Researcher: The target is a carrier domain-containing protein from a Caldilineaceae bacterium, possibly just one domain of it.

Its sequence is MATKDEISQVVLTTLAEKLDEWTIDHGELTLQTRLINELGLSSIDVVHVLMSINMQLNERLQYGNFMVTEQHKDDVPVEAIVDYIVTSLNEGEDAFLAA

The starting binder, a nanobody, is QVQLVESGGGSVQAGGSLRLSCAASGVTGILVEEGWFRQAPGKQREFVAAIIVSNGFAYYADSVKGRFTITRDNAKNTMYLQMDSLKPEDTAVYYCNALVLEGFLKLKDYWGQGTQVTVSS

Here is the predicted structure of the unmutated complex.
Amino acid sequence: MATKDEISQVVLTTLAEKLDEWTIDHGELTLQTRLINELGLSSIDVVHVLMSINMQLNERLQYGNFMVTEQHKDDVPVEAIVDYIVTSLNEGEDAFLAA
Amino acid sequence: QVQLVESGGGSVQAGGSLRLSCAASGVTGILVEEGWFRQAPGKQREFVAAIIVSNGFAYYADSVKGRFTITRDNAKNTMYLQMDSLKPEDTAVYYCNALVLEGFLKLKDYWGQGTQVTVSS
Repeated sequence: MATKDEISQVVLTTLAEKLDEWTIDHGELTLQTRLINELGLSSIDVVHVLMSINMQLNERLQYGNFMVTEQHKDDVPVEAIVDYIVTSLNEGEDAFLAA
Repeated sequence: QVQLVESGGGSVQAGGSLRLSCAASGVTGILVEEGWFRQAPGKQREFVAAIIVSNGFAYYADSVKGRFTITRDNAKNTMYLQMDSLKPEDTAVYYCNALVLEGFLKLKDYWGQGTQVTVSS
């Protein structure tokens, strides 16, 4: 059973690694850090962070329901990613993956 | 519309090899990641391997690590799965999958129709 603390650590660590790879200066990363407005990430950058998290977890999350929800908002806080992953790992991703 | 066409499936004896191909066409967004999933009769579809298009990094389900290799030919928009040291438990329909970014935070999956792989002992 995945916990929020465990997934938070993975997400924050992965985000820090991607920011360092991209040579993006940043302060302390927290669950409240906003990827677009605070870190200057584009939509494709956010997707690459999500794919890197998949790689770190060895899980192929599709993020379909997450992306639909978030496309109606201006930004993506780290906590939104963490909450989606925790729910998806414990309860499964939706009918997006057809049987 | 995005279309994914698998080929290369078939029957082999345990210990044998197969190479699957997946050709993508009709992609109008940004192709972010491609992958392979498989489904054995009576089981849920499971992840096999994925490759990130931008950097070529690949990752694998534990059950296939060291035996399967995913690669991509960017010029042909074609993904390959080299399957070595095949076991009867690898028997399944294999599906290719593509993740395409089609707008602001709009990530969409596309799936092929599947190709059968059968491994006999």

Where does it sit?

Modeller: Across a helical face bearing the target's Val47, Met51 and Met55, and a neighbouring loop carrying Arg60 and Gln62. Numbering is sequential along each chain, with no antibody scheme. Nothing here has been made or assayed: structures and outcomes alike are computed. Each candidate is compared with the parent, the best design so far.

Researcher: The binder's Leu105, in CDR3, touches the target's Ser43, Val46 and Met67, with a backbone hydrogen bond to Ser43. I can only afford improvements. Does L105V qualify?

Modeller: It doesn't; predicted binding goes down. No reliable pose emerges, perhaps because valine is too short to reach those partners.

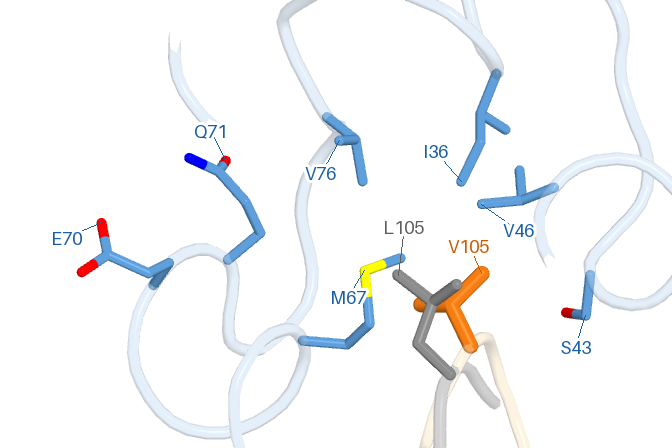
L105V near the target's Ser43, Val46 and Met67, with old side chains gray, new ones orange and target residues blue. The close-ups each come from a single predicted structure, whose polar contacts are dashed; some don't hold up in repeat predictions, and the text doesn't count them.

Researcher: Is L105Y, replacing the same leucine, a gain or a loss?

Modeller: A predicted loss, again without a trustworthy pose. A broad ring with a hydroxyl may fit poorly here.

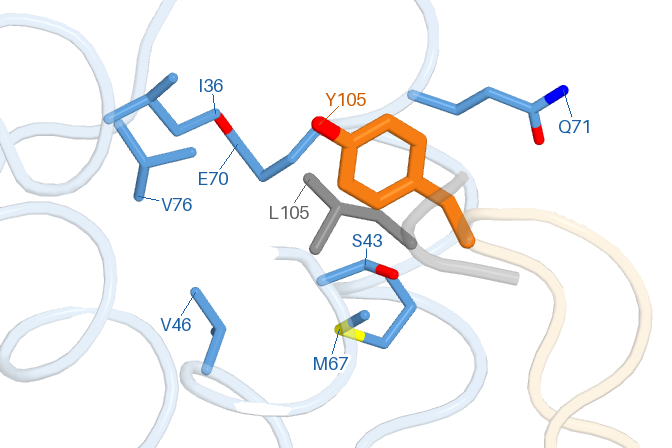
L105Y near the target's Ser43, Val46 and Met67.

Researcher: The binder's Ser54, in CDR2, grazes the target's His48. Suppose S54L were present. Would binding be poorer?

Modeller: No, it is modelled as about equal, so serine stays. Leucine reaches the target's Ile44 and His48, but this extra packing apparently adds little.

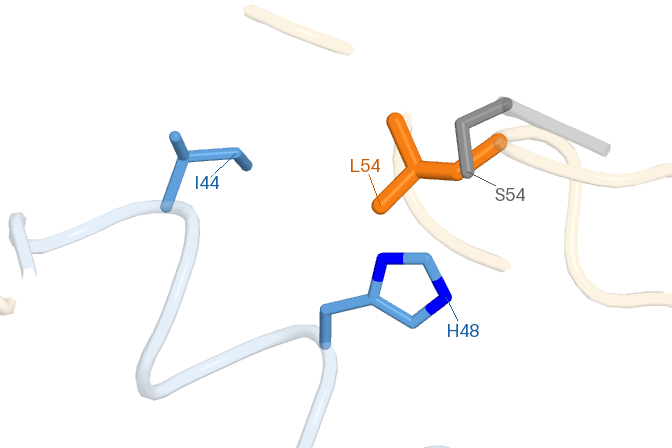
S54L beside the target's Ile44 and His48.

Researcher: The binder's Leu99, in CDR3, rests on the target's Met51. Does L99A improve binding?

Modeller: Yes, greatly, in the prediction, and this becomes the parent. Alanine only brushes the target's Met51 and Arg60. Further along, the binder's Phe104 gains a backbone hydrogen bond to Gln71 and packing on Asp74, while Leu105 trades Val46 for Val76. Leucine's branched shape may have kept the loop from settling.

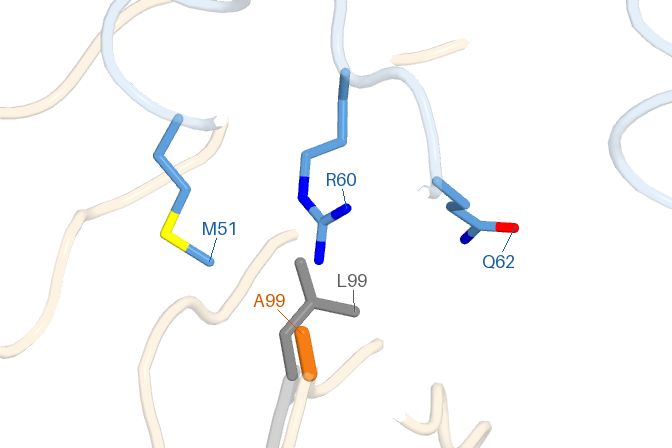
L99A beside the target's Met51, Arg60 and Gln62.

Researcher: The binder's Phe104, in CDR3, now lies against the target's Ile36 and Asp74, with that bond to Gln71. How does F104H look?

Modeller: Unremarkable, with predicted binding about unchanged, so phenylalanine stays. Histidine hydrogen-bonds to the target's Ser43 instead, which may offset the lost contacts.

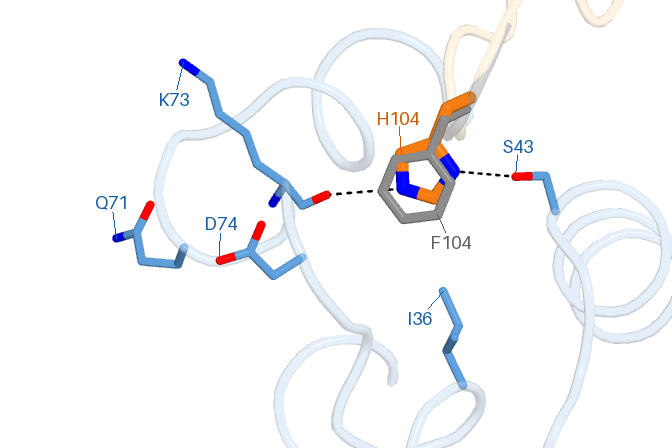
F104H among the target's Ile36, Ser43, Gln71 and Asp74.

Researcher: The binder's Leu105 now nestles among the target's Ile36, Ser43, Met67, Glu70, Gln71 and Val76. If this parent acquires L105Y, which way does binding move?

Modeller: Downward, by the prediction. Tyrosine keeps only Ser43, Met67 and Gln71 and loses the backbone bond to Ser43, although Phe104 picks one up. The binder's Phe104 also leaves Ile36, and Val32 leaves Met51. The ring seems to displace its neighbours.

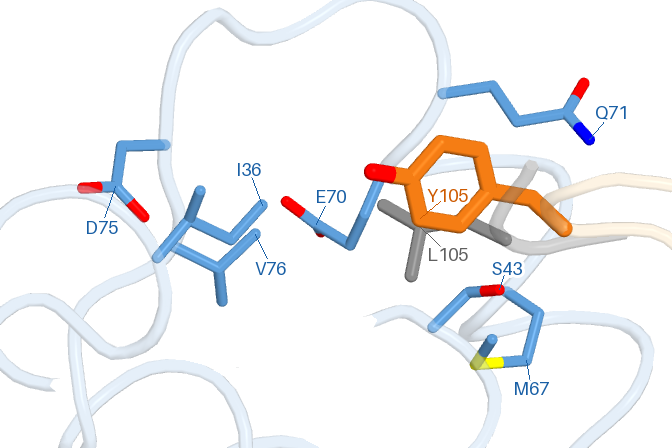
L105Y among the target's Ile36, Ser43, Met67, Gln71 and Val76.

Researcher: The binder's Asn97, in CDR3, hydrogen-bonds to the target's Arg60. Does N97K qualify as an improvement?

Modeller: It doesn't; predicted binding falls sharply, with no dependable pose. Lysine puts a positive charge beside the arginine, and repulsion is the likely cause.

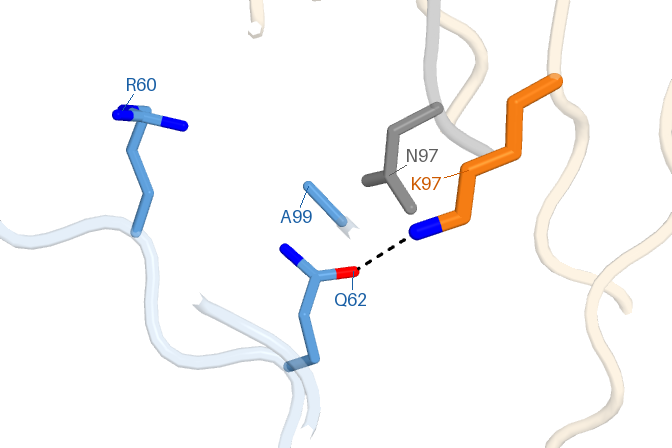
N97K near the target's Arg60 and Gln62.

Researcher: The binder's Asp109, in CDR3, forms a salt bridge with the target's Arg60 and touches Gln62. Is D109L a gain or a loss?

Modeller: A loss, as modelled. Leucine still touches Gln62 but cannot pair with a charge, and the binder's Leu107 comes off Val47. This spot probably prefers a polar group.

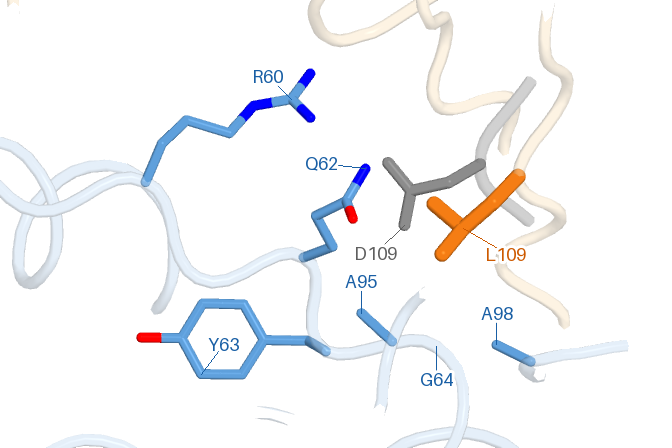
D109L near the target's Arg60, Gln62 and Tyr63.

Researcher: The binder's Glu33, in CDR1, leans on the target's Met51 and Arg60 and salt-bridges to the latter. Suppose E33A were present. Would binding be poorer?

Modeller: Yes, far poorer in the prediction, and the pose becomes uncertain. Alanine removes both the charge and most of the packing, and either could matter.

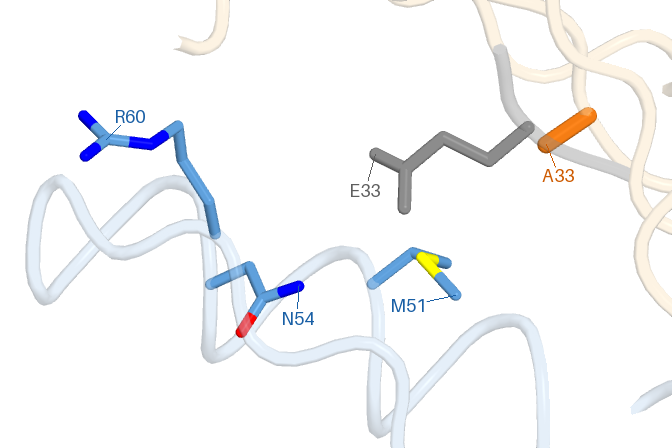
E33A near the target's Met51, Asn54 and Arg60.

Researcher: The binder's Ile52, in CDR2, touches the target's Met51, and Gly103, in CDR3, skims Ser43. Leu105 and Asp109 sit as before. Does combining I52P, G103S, L105V and D109N improve binding?

Modeller: No, predicted binding is much worse, with no credible pose. L105V fared badly alone, proline restricts the backbone, and asparagine removes a charge near Arg60, but their shares cannot be separated.

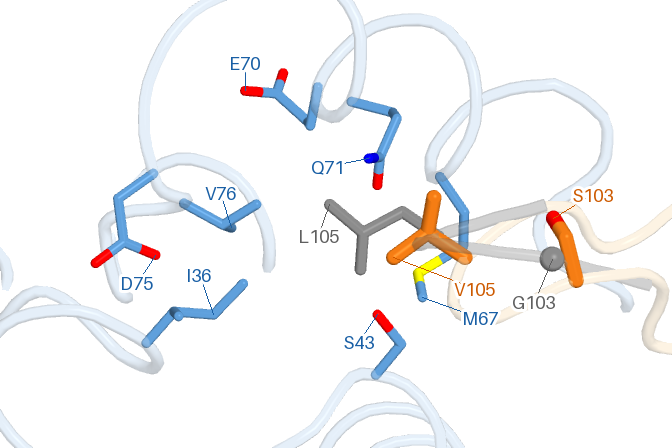
L105V and G103S near the target's Ile36, Ser43, Met67 and Gln71.

Researcher: The binder's Val32, in CDR1, contacts the target's Val47 and Met51. How does V32M look?

Modeller: Promising: predicted binding improves, making this the parent. Methionine keeps both contacts and adds Ile44 and His48, although the binder's Leu101 leaves Val47. A long, flexible side chain probably follows the helix surface better.

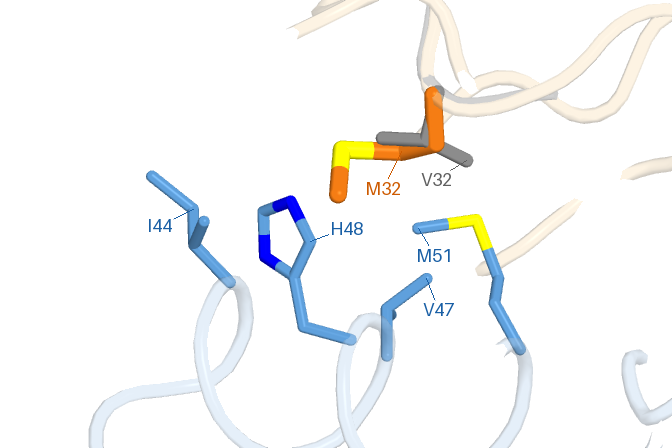
V32M against the target's Ile44, Val47, His48 and Met51.

Researcher: In the binder's CDR3, Asn97 bonds to the target's Arg60, Ala99 brushes it, Lys106 grazes Gln71, and Lys108 has no lasting partner. If the parent acquires N97D, A99W, K106G and K108Y, which way does binding move?

Modeller: Upward, by the prediction, and all four carry forward. Asp97 salt-bridges to Arg60, while Trp99 spreads over Met51, Arg60, Gln62 and Tyr63. Both hydrogen-bond to Gln62. Gly106 and Tyr108 make little or no contact, Met32 leaves Ile44, and Asp109 loses its salt bridge. The new charge pair and broad ring are plausible contributors, but neither is isolated. Evidently position 99 can hold something large, so leucine's drawback was probably not size alone.

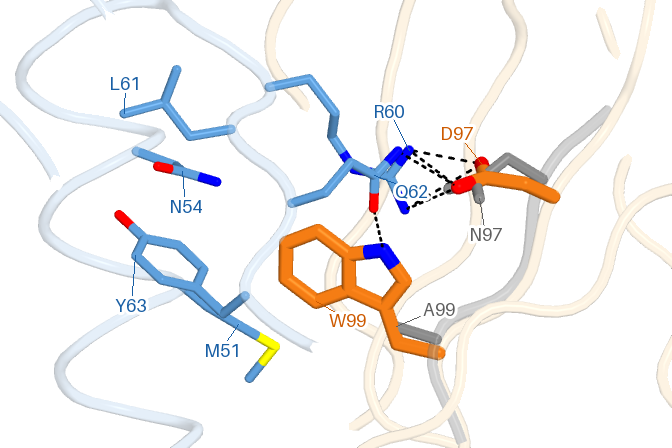
A99W and N97D beside the target's Met51, Arg60, Gln62 and Tyr63.

Researcher: The binder's Asp109 now hydrogen-bonds to the target's Gln62. Does D109E earn a place in my budget?

Modeller: It doesn't; predicted binding is flat, so aspartate stays. Glutamate lies against Gln62 and bonds to the backbone of the target's Tyr63 and Gly64, apparently an even exchange of polar contacts.

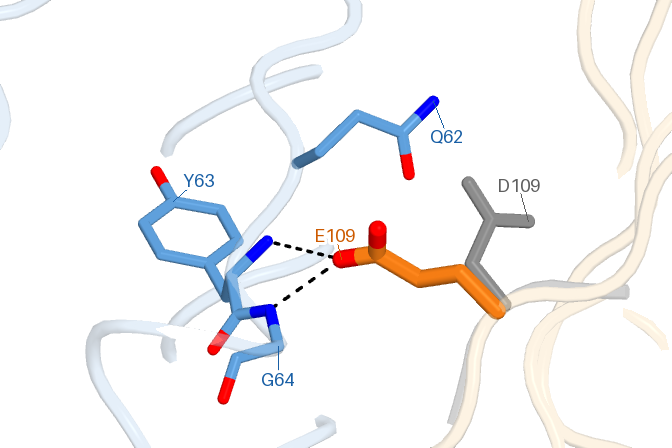
D109E beside the target's Gln62, Tyr63 and Gly64.

Researcher: The binder's Met32 covers the target's Val47, His48 and Met51, and Glu34, also in CDR1, skims Arg60. Phe104 meets Ile36, Gln71 and Asp74, and Asp109 bonds to Gln62. Are M32F, E34D, F104S and D109Y together a gain or a loss?

Modeller: A large predicted loss, leaving no convincing pose. Losing the ring at 104 or adding bulk at 32 and 109 could hurt, but no single substitution can be blamed.

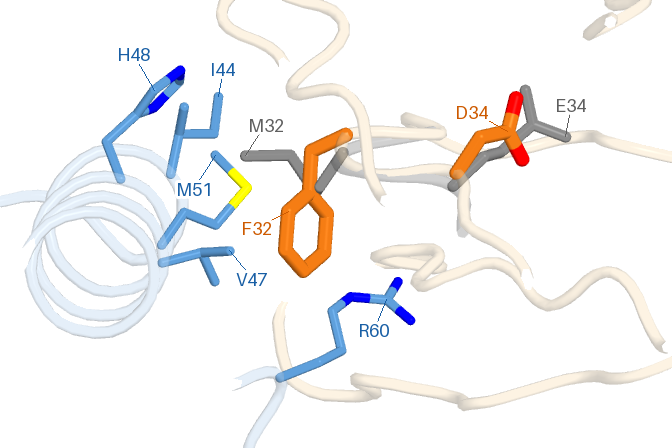
M32F and E34D, laid onto the parent's pose, near the target's Val47, His48, Met51 and Arg60.

Researcher: The binder's Leu105 retains its pocket around the target's Ile36, Met67 and Val76, and touches Val46 again. Suppose L105T were present. Would binding be poorer?

Modeller: Yes, poorer as modelled. Threonine touches only Gln71, and the binder's Phe104 lets go of Ile36 and Gln71. Short and polar, threonine probably leaves the pocket unfilled. With valine and tyrosine also losing, leucine's size and shape seem to matter.

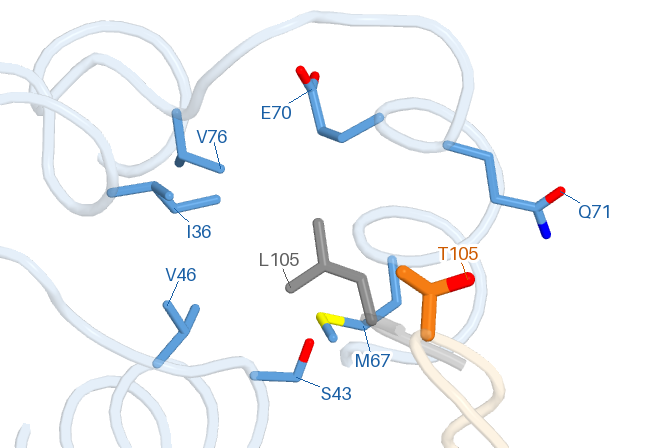
L105T among the target's Ile36, Val46, Met67, Gln71 and Val76.

Researcher: The binder's Met32 sits on the target's Val47, His48 and Met51. Does M32I improve binding?

Modeller: No, predicted binding is far worse. Isoleucine swaps His48 for Ile44. Farther away, the binder's Tyr59 leaves Asn54 and Tyr60 loses its backbone bond to Asn58. Branching close to the backbone, which valine shares, may suit this helix less well, though the local contacts hardly explain so large a drop.

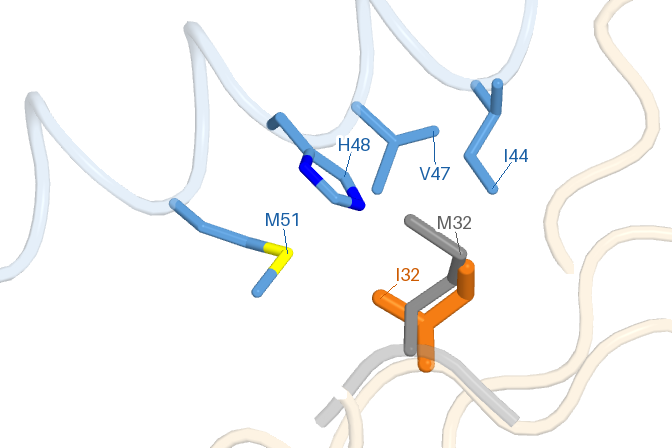
M32I against the target's Ile44, Val47, His48 and Met51.

Researcher: The binder's Phe104 touches the target's Ile36, Gln71 and Asp74, with its backbone bonded to Gln71. How does F104L look?

Modeller: Poor; predicted binding deteriorates sharply. Leucine only skims Gln71, and the binder's Leu105 loses Ile36, Val46 and its bond to Ser43. Since histidine was tolerated in an earlier parent, a flat ring may be what supports this stretch of loop.

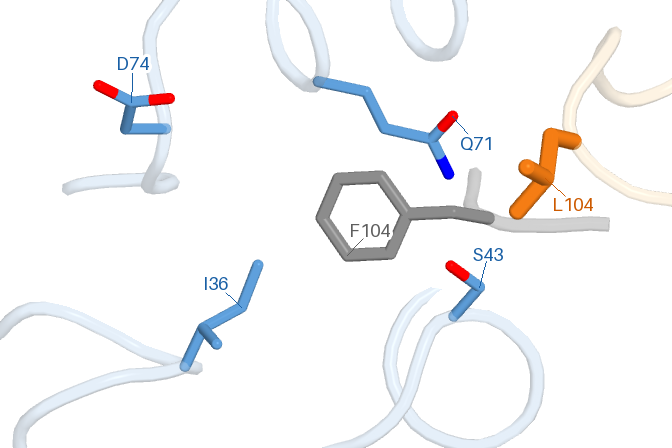
F104L among the target's Ile36, Ser43, Gln71 and Asp74.

Researcher: The binder's Asp109 has its hydrogen bond to the target's Gln62. If the parent acquires D109V, which way does binding move?

Modeller: Steeply downward, in the prediction. Valine touches Gln62 without bonding, and the binder's Phe104 loses Gln71, despite some new contacts elsewhere. With leucine also losing and glutamate tolerated, an acidic or hydrogen-bonding group seems important here.

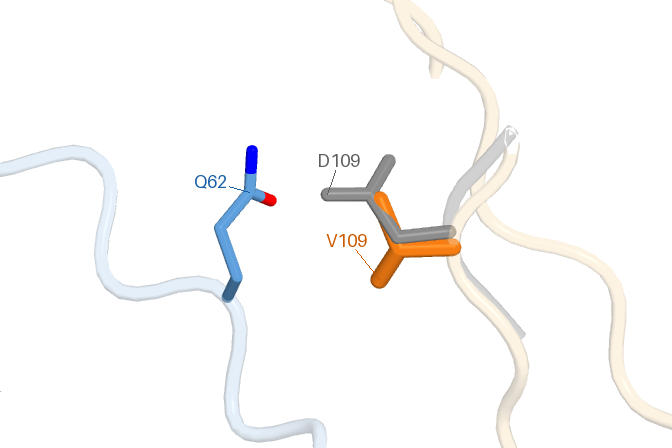
D109V beside the target's Gln62.

Researcher: The binder's Phe57, in CDR2, rests on the target's Met55. Does F57Y qualify as an improvement?

Modeller: It doesn't; predicted binding is level, so phenylalanine stays. Tyrosine rests on Met55 too, and its hydroxyl apparently adds nothing.

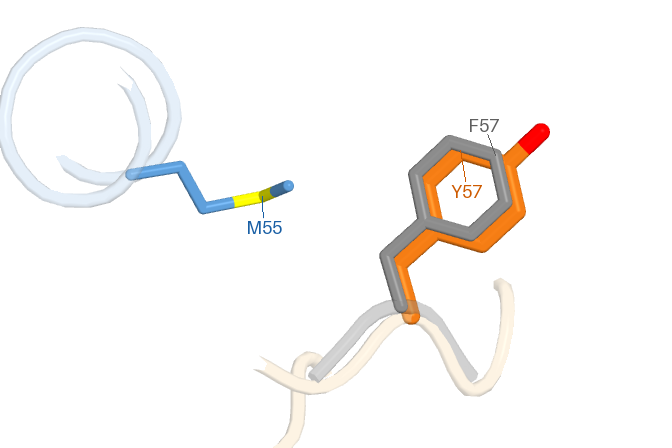
F57Y against the target's Met55.

Researcher: Which design is best overall?

Modeller: The one carrying V32M, N97D, L99W, K106G and K108Y relative to the start. It is predicted to bind far better than the starting nanobody, and its modelled interface is confident.

Its sequence is QVQLVESGGGSVQAGGSLRLSCAASGVTGILMEEGWFRQAPGKQREFVAAIIVSNGFAYYADSVKGRFTITRDNAKNTMYLQMDSLKPEDTAVYYCDAWVLEGFLGLYDYWGQGTQVTVSS

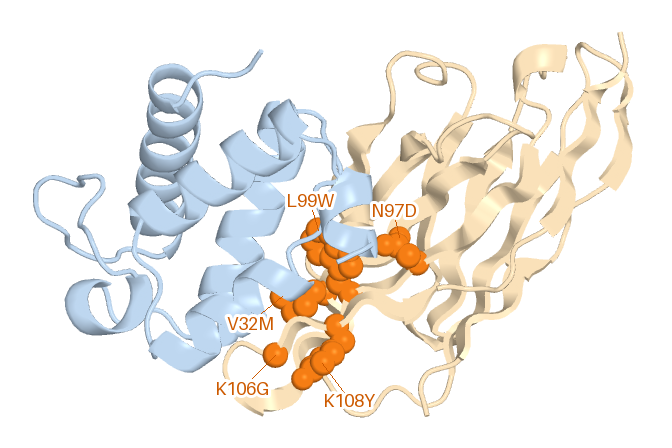
The whole final complex, with the target pale blue, the binder pale orange and side chains that differ from the start as orange spheres.

Researcher: What does this target want from a binder?

Modeller: The predictions favor acidic partners around the target's Arg60 and Gln62: glutamate at binder position 33 and aspartate or glutamate at 109. Aspartate at 97 and tryptophan at 99 fit there too, though their support comes only from a combined change. The binder's framework residues Phe37 and Phe47 also lie against that arginine.

On the helix bearing the target's Val47 and Met51, they favor flexible methionine at binder position 32. Around the target's Ile36, Met67 and Gln71, they favor an aromatic ring at 104 and leucine at 105. Binder positions 54 and 57 tolerate the substitutions tried, without gain.

They argue against lysine at 97, alanine at 33, leucine or valine at 109, isoleucine at 32, leucine at 99 or 104, and shorter or bulkier replacements for the binder's Leu105.